# Side-chain replacements in a minibinder against a uracil-DNA glycosylase-like protein

An aspartate near the target's N terminus stands out among the prolines, glycines and leucines around it. The target is a uracil-DNA glycosylase-like domain-containing protein from Alphaproteobacteria, possibly a single domain of it, and the binder is a helical protein of 83 residues. All structures here, and all judgments of whether binding rises, falls or holds, are computed rather than measured.

Target sequence: MILPDHLAPGLDIVFCGTAAGTASARRGHYYAGPGNRFWPLLAETGLTPHRLRPEDDHLLPSLGLGLTDLAKTASGADAAIPATAYDPAGLFARLAPLRPLALAFTSLTAARLALGRPEAQAGCLQNDPRLPGCTLWALPSPSALAKSHFRSDPWHQLAAWRPA

Starting binder: SRLIRKLLMRFVVSVFSKNKGKYAQFDDDEFAELRLEARSVRKEMFRRFGFTPEEQREFRRLMRIIALELRLKIFRREERERQ

The binder's second helix lies against the target's P9, G10 and S62, while its third runs from the target's C-terminal A164, past the aspartate, D12, to P49 and nearby leucines. Numbered positions always belong to the binder. Each variant is built on the best design so far, the current lead.

## A to F at position 32, L to A at position 68

The binder's A32, in the second helix, grazes the target's A8, while L68, in the third, rests on the target's P49, H50, L52 and L63. Next to the starting design, this variant is predicted to bind far worse, and it is dropped. No reliable complex emerges. Alanine probably leaves a hydrophobic patch uncovered, though the bulky phenylalanine could also interfere.

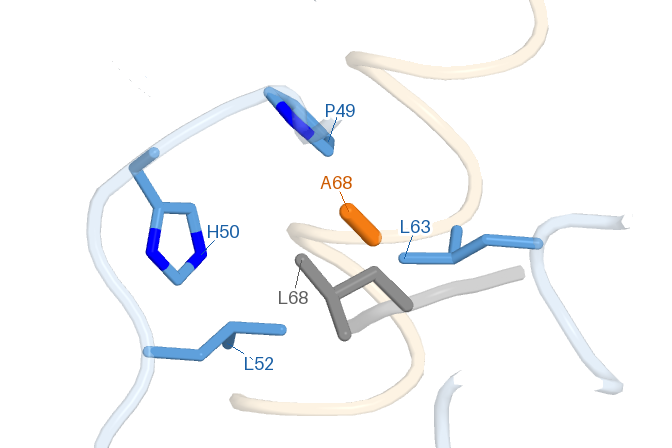
L to A at position 68, overlaid on the earlier pose by target P49, H50, L52 and L63, with the old side chain gray, the new orange and target residues blue. Dashes in these pictures mark polar contacts in a single prediction; a bond that most other predictions lack is treated as absent in the text.

## A to F at position 32, L to D at position 72, F to Y at position 75

The replacement facing the target's A8 returns with two in the third helix, where L72 touches target L52 and L59, and F75 touches target E55, H58 and L59. In the model, the set seems to hurt binding severely and is discarded. The binder finds no convincing placement. Phenylalanine at position 32 is common to both losses, which makes it suspect without isolating it.

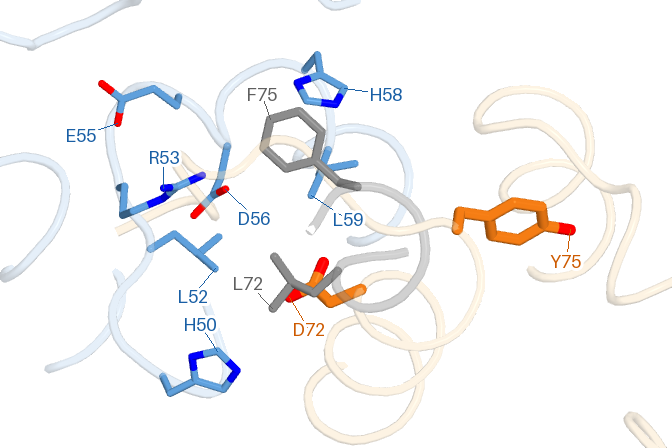
F to Y at position 75 and L to D at position 72, overlaid on the earlier pose by target L52, E55, H58 and L59.

## Q to R at position 56, R to K at position 60, R to Y at position 71

In the third helix, Q56 brushes the target's A164, and R60 lies on target P163 and A164, hydrogen-bonding to the latter's backbone. R71 rests on target L59 and hydrogen-bonds to S62. Were the binder to take on these replacements, the predicted result would be a large loss of binding, so the lead stands. The docking becomes uncertain, perhaps because hydrogen bonds are disturbed at both ends of the helix's footprint.

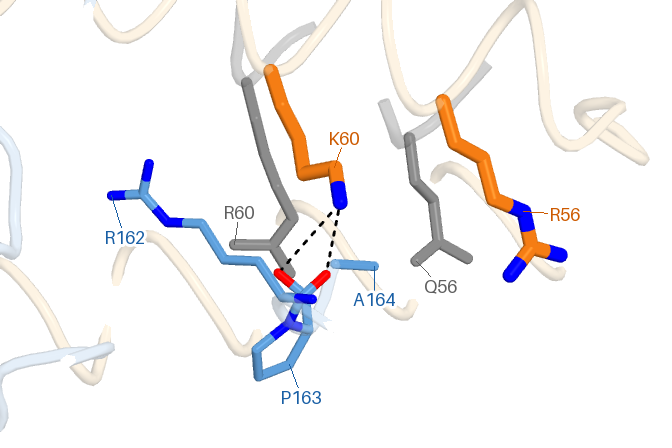
R to K at position 60 and Q to R at position 56, beside target R162, P163 and A164.

## R to K at position 60, R to D at position 64, L to D at position 72

The binder's R60 holds the target's C terminus, and L72 covers target L52 and L59. Between them, R64 forms a salt bridge with target D12 but also presses against the like-charged R162. Compared with the start, the variant is predicted to bind better and becomes the current lead.

The pose shifts. K60 touches target A164, still near R162; D64 lies against target P49 and L63; D72 has no lasting contact. The binder's R39 now pairs with D12 and bonds to the backbone of P163 and A164 instead of G10, though it too approaches R162. Binder L36 leaves target P9, and L68 leaves L52. Removing a positive charge near R162 may permit this arrangement, but no single replacement can be credited.

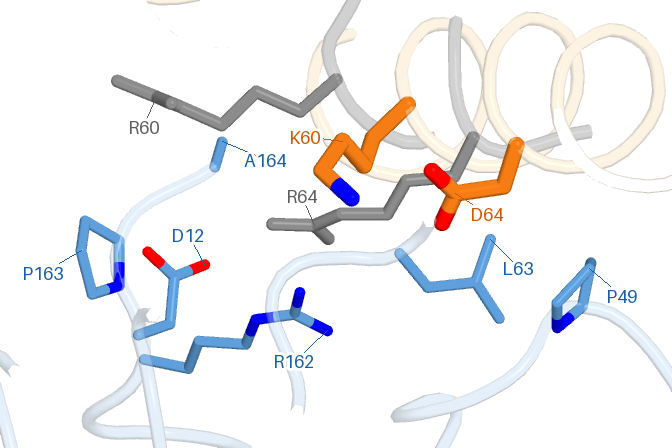
R to D at position 64 and R to K at position 60, with target D12, P49, L63, R162 and A164.

## L to F at position 36, D to E at position 64, A to Y at position 67

The binder's L36 sits on target G10, D64 meets target P49 and L63, and A67 skims target S62. These replacements seem to damage predicted binding badly and are rejected. The model yields no trustworthy pose. Each enlarges a side chain close to the target, so crowding is plausible.

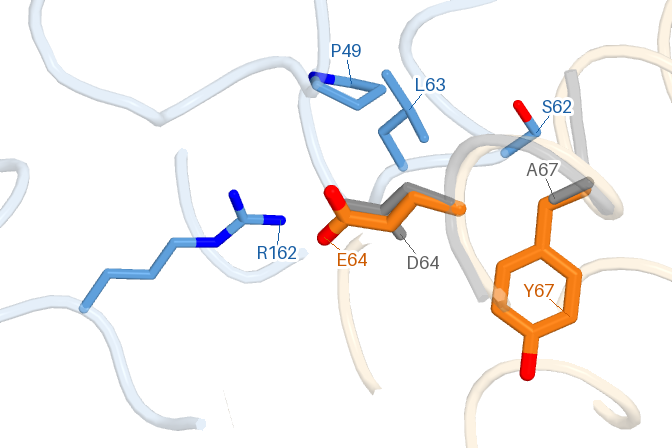
D to E at position 64 and A to Y at position 67, near target P49, S62 and L63.

## A to I at position 32, R to I at position 35, A to L at position 67

The binder's A32 and A67 lightly touch target P9 and S62, respectively. R35, in the second helix, hydrogen-bonds to the backbone of target P9 and G10 and lies along G64. Adopting the three replacements would bring a steep fall in computed binding, and the lead is retained.

I32 reaches target A8, I35 rests on S62, and L67 only grazes S62. Isoleucine cannot reproduce the arginine's hydrogen bonds, and binder R39 and R42 also lose theirs to the target's C-terminal backbone. Nonpolar contact appears a poor substitute for these polar anchors.

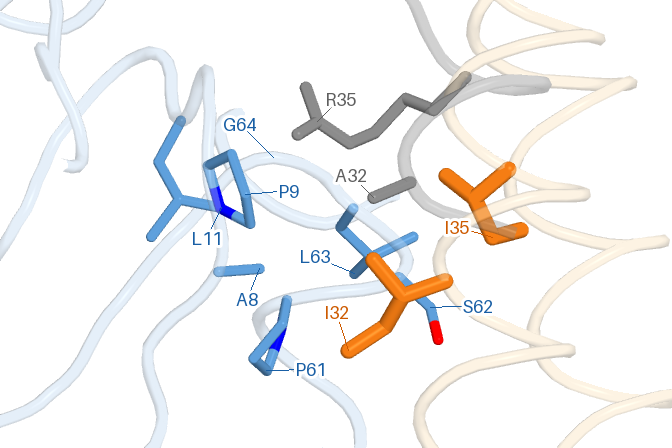
R to I at position 35 and A to I at position 32, with target A8, P9, S62 and G64.

## R to Q at position 39, F to A at position 46, L to V at position 68

In the second helix, R39 engages target D12, P163 and A164, and F46 brushes A164. The binder's L68 covers target P49, L59 and L63. Against the current lead, the variant is expected to bind much worse and is set aside. No dependable complex forms. Glutamine cannot make the salt bridge and valine has less reach than leucine; either could matter.

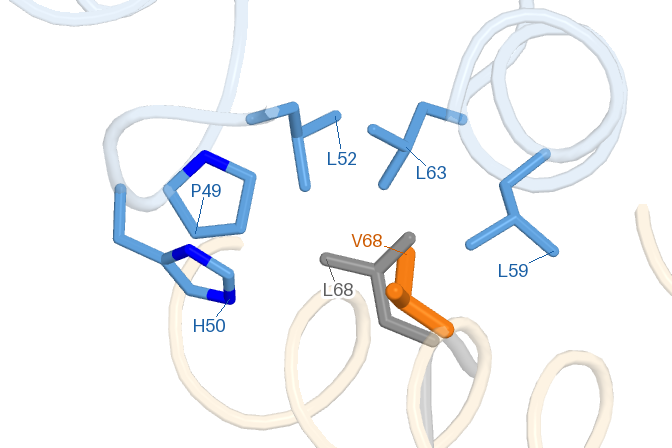
L to V at position 68, facing target P49, L59 and L63.

## R to K at position 39, F to M at position 51, E to L at position 58

The binder's R39 links target D12 with the C-terminal backbone, whereas F51, in a loop, and E58, in the third helix, make no persistent target contact. The combination seems to hurt modelled binding and is not kept.

K39 preserves the salt bridge but not the backbone bonds, M51 and L58 stay off the target, and binder R61 gains a hydrogen bond to the backbone of target P49. These contacts do not settle the cause, which could lie within the binder's own fold.

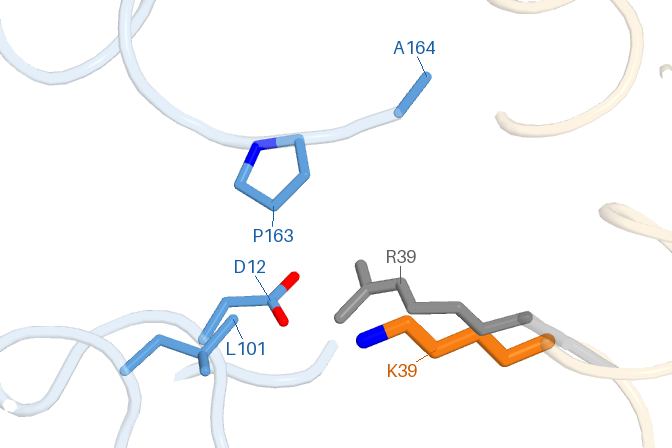
R to K at position 39, beside target D12, P163 and A164.

## D to N at position 64, I to L at position 65

Both third-helix residues touch the target's P49, and D64 also meets its L63. Were the binder to accept this pair, predicted binding would drop sharply, so the lead is unchanged. Conservative as the replacements look, the pose becomes unreliable. The fit around P49 may depend on the aspartate's charge, the isoleucine's branching or both.

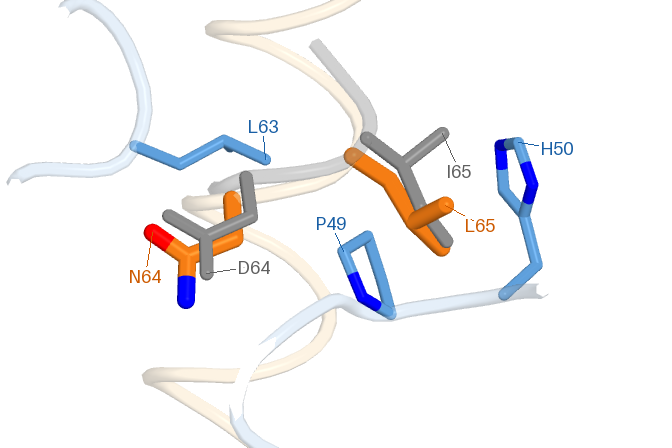
D to N at position 64 and I to L at position 65, against target P49, H50 and L63.

## L to A at position 68, R to Y at position 71

The binder's L68 lies on target P49, L59 and L63, and R71, one turn along, grazes target L59 and S62. Beside the current lead, this variant is predicted to bind worse and is abandoned.

A68 only skims target L59, S62 and L63, while Y71 rests on S62. Binder I65 gains contact with target H50, and D72 with L59, but these additions apparently cannot make up for the leucine's coverage.

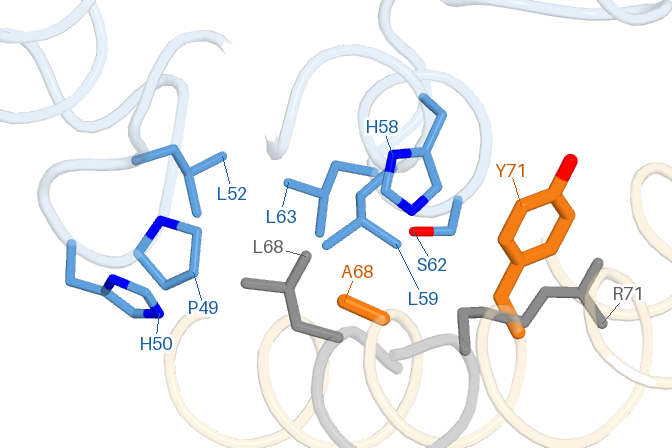
L to A at position 68 and R to Y at position 71, with target P49, L59, S62 and L63.

## R to N at position 39, D to E at position 64

The binder's R39 pairs with target D12 and bonds to P163 and A164, while D64 sits against target P49 and L63. The two replacements seem to weaken computed binding greatly and are discarded. No credible docking results. Asparagine lacks the charge and length to pair with D12, although glutamate at position 64 has also appeared in an earlier loss.

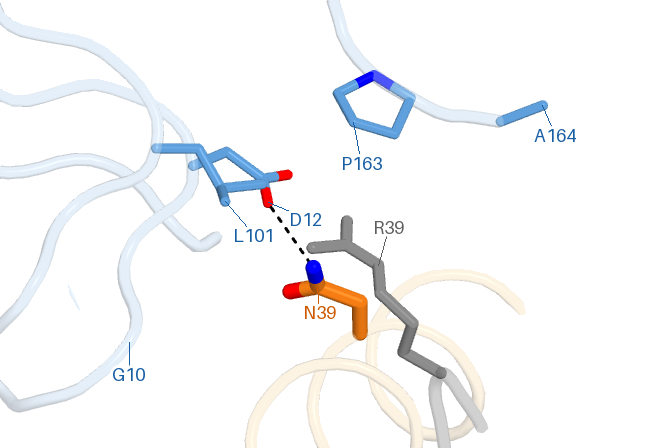
R to N at position 39, near target D12, P163 and A164.

## R to K at position 39, F to Y at position 75

R39 again starts from its contacts with target D12, P163 and A164, and F75, late in the third helix, rests on target H58. Were the binder to take on both replacements, the predicted result would be an improvement in binding, and this variant becomes the current lead.

K39 keeps the salt bridge, giving up the backbone bonds and the proximity to target R162. Y75 stays on H58, and binder R35 adds contact with target S62. The same lysine accompanied a loss earlier, so the outcome seems to depend on the replacements made alongside it.

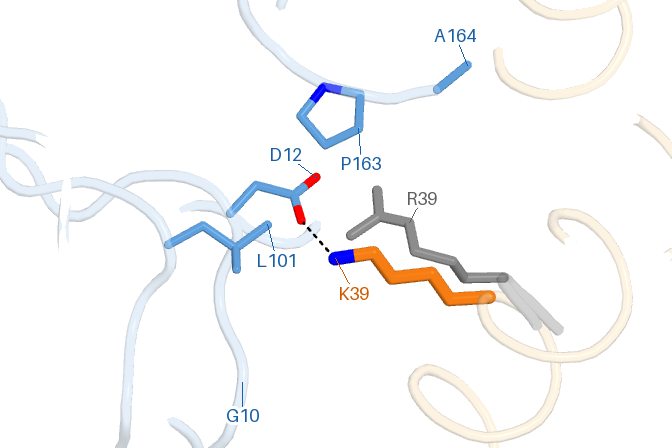
R to K at position 39, with target G10, D12, P163 and A164.

## F to L at position 31, K to R at position 43

In the second helix, F31 leans on the target's S62, while K43 has no regular target contact. Relative to the current lead, the variant is predicted to bind better, and both replacements are carried forward.

L31 no longer holds S62, and R43 just reaches target A164. Binder R71 settles onto target L59 as Y75 leaves H58. These small exchanges do not clearly explain the gain.

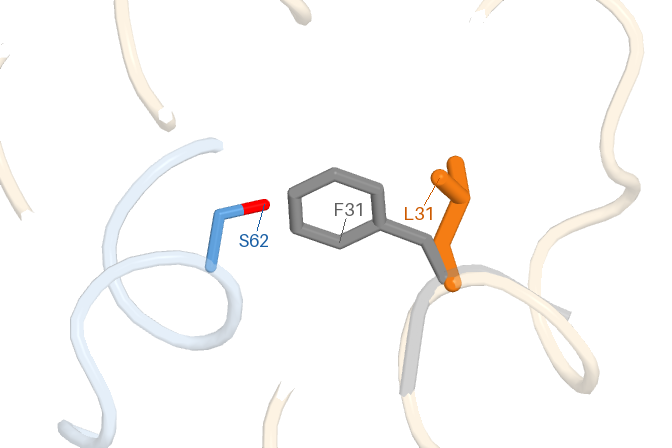
F to L at position 31, near target S62.

## S to R at position 40, A to H at position 67

The binder's S40, in the second helix, makes no sustained target contact, and A67, in the third, grazes target S62 and L63. This pair seems to harm predicted binding heavily and is rejected. The complex cannot be placed with confidence. Histidine may be too large here, consistent with the losses that included tyrosine or leucine at position 67.

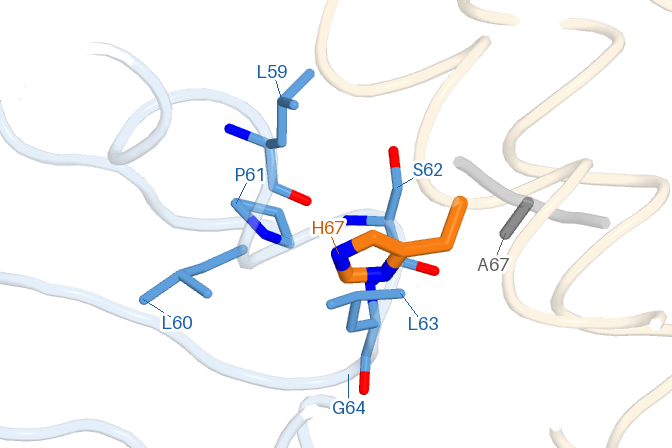
A to H at position 67, overlaid on the earlier pose by target P61, S62 and L63.

## R to V at position 35, L to Y at position 68

The binder's R35 hydrogen-bonds to the backbone of target P9, G10 and P61, and L68 covers target P49, H50, L59 and L63. With these replacements, the expected result would be a major loss of binding, so the lead stands. No reliable pose remains. Valine has no side-chain hydrogen-bond donor, and tyrosine may overfill the leucine's place.

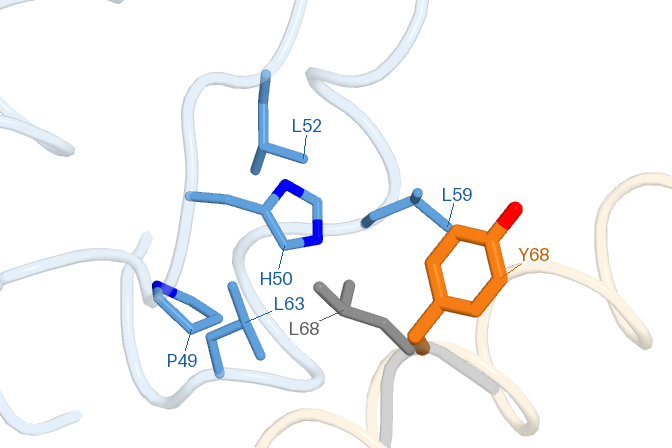
L to Y at position 68, overlaid on the earlier pose by target P49, H50, L59 and L63.

## The resulting design

The best design overall carries L31, K39, R43, K60, D64, D72 and Y75. It is predicted to bind far better than the start, with a confidently modelled interface.

Final binder: SRLIRKLLMRFVVSVFSKNKGKYAQFDDDELAELRLEAKSVRREMFRRFGFTPEEQREFKRLMDIIALELRDKIYRREERERQ

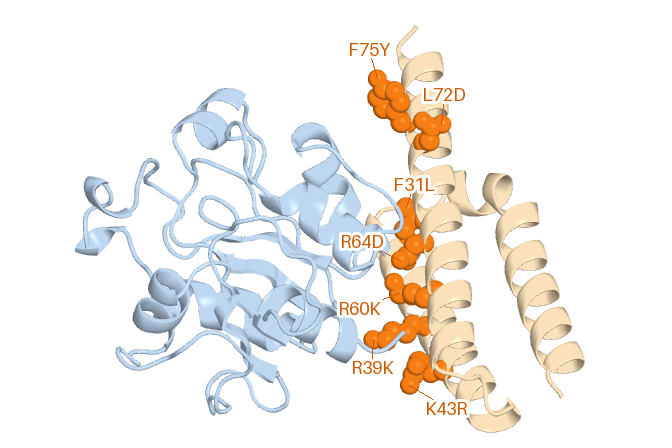
The whole final complex, with the target pale blue, the binder pale orange and side chains that differ from the start as orange spheres.

## What this target asks of a binder

On the second helix, the predictions favor arginine at position 35, bonding to the target's P9, G10 and P61 backbone, and a long, positively charged side chain at position 39 to pair with target D12. Binder R42, F46 and K60 meet the target's terminal A164.

On the third helix, they favor leucine at position 68 over the target's P49, H50, L59 and L63, supported by aspartate at 64, isoleucine at 65 and arginine at 71. Position 67, like position 32 in the second helix, appears best left as alanine.

The predictions disfavor nonpolar residues at position 35, neutral amides at 39, glutamate or asparagine at 64, smaller or aromatic residues at 68, and added bulk at 32 or 67. Because every variant combines replacements, these preferences are inferred from recurring patterns rather than isolated effects.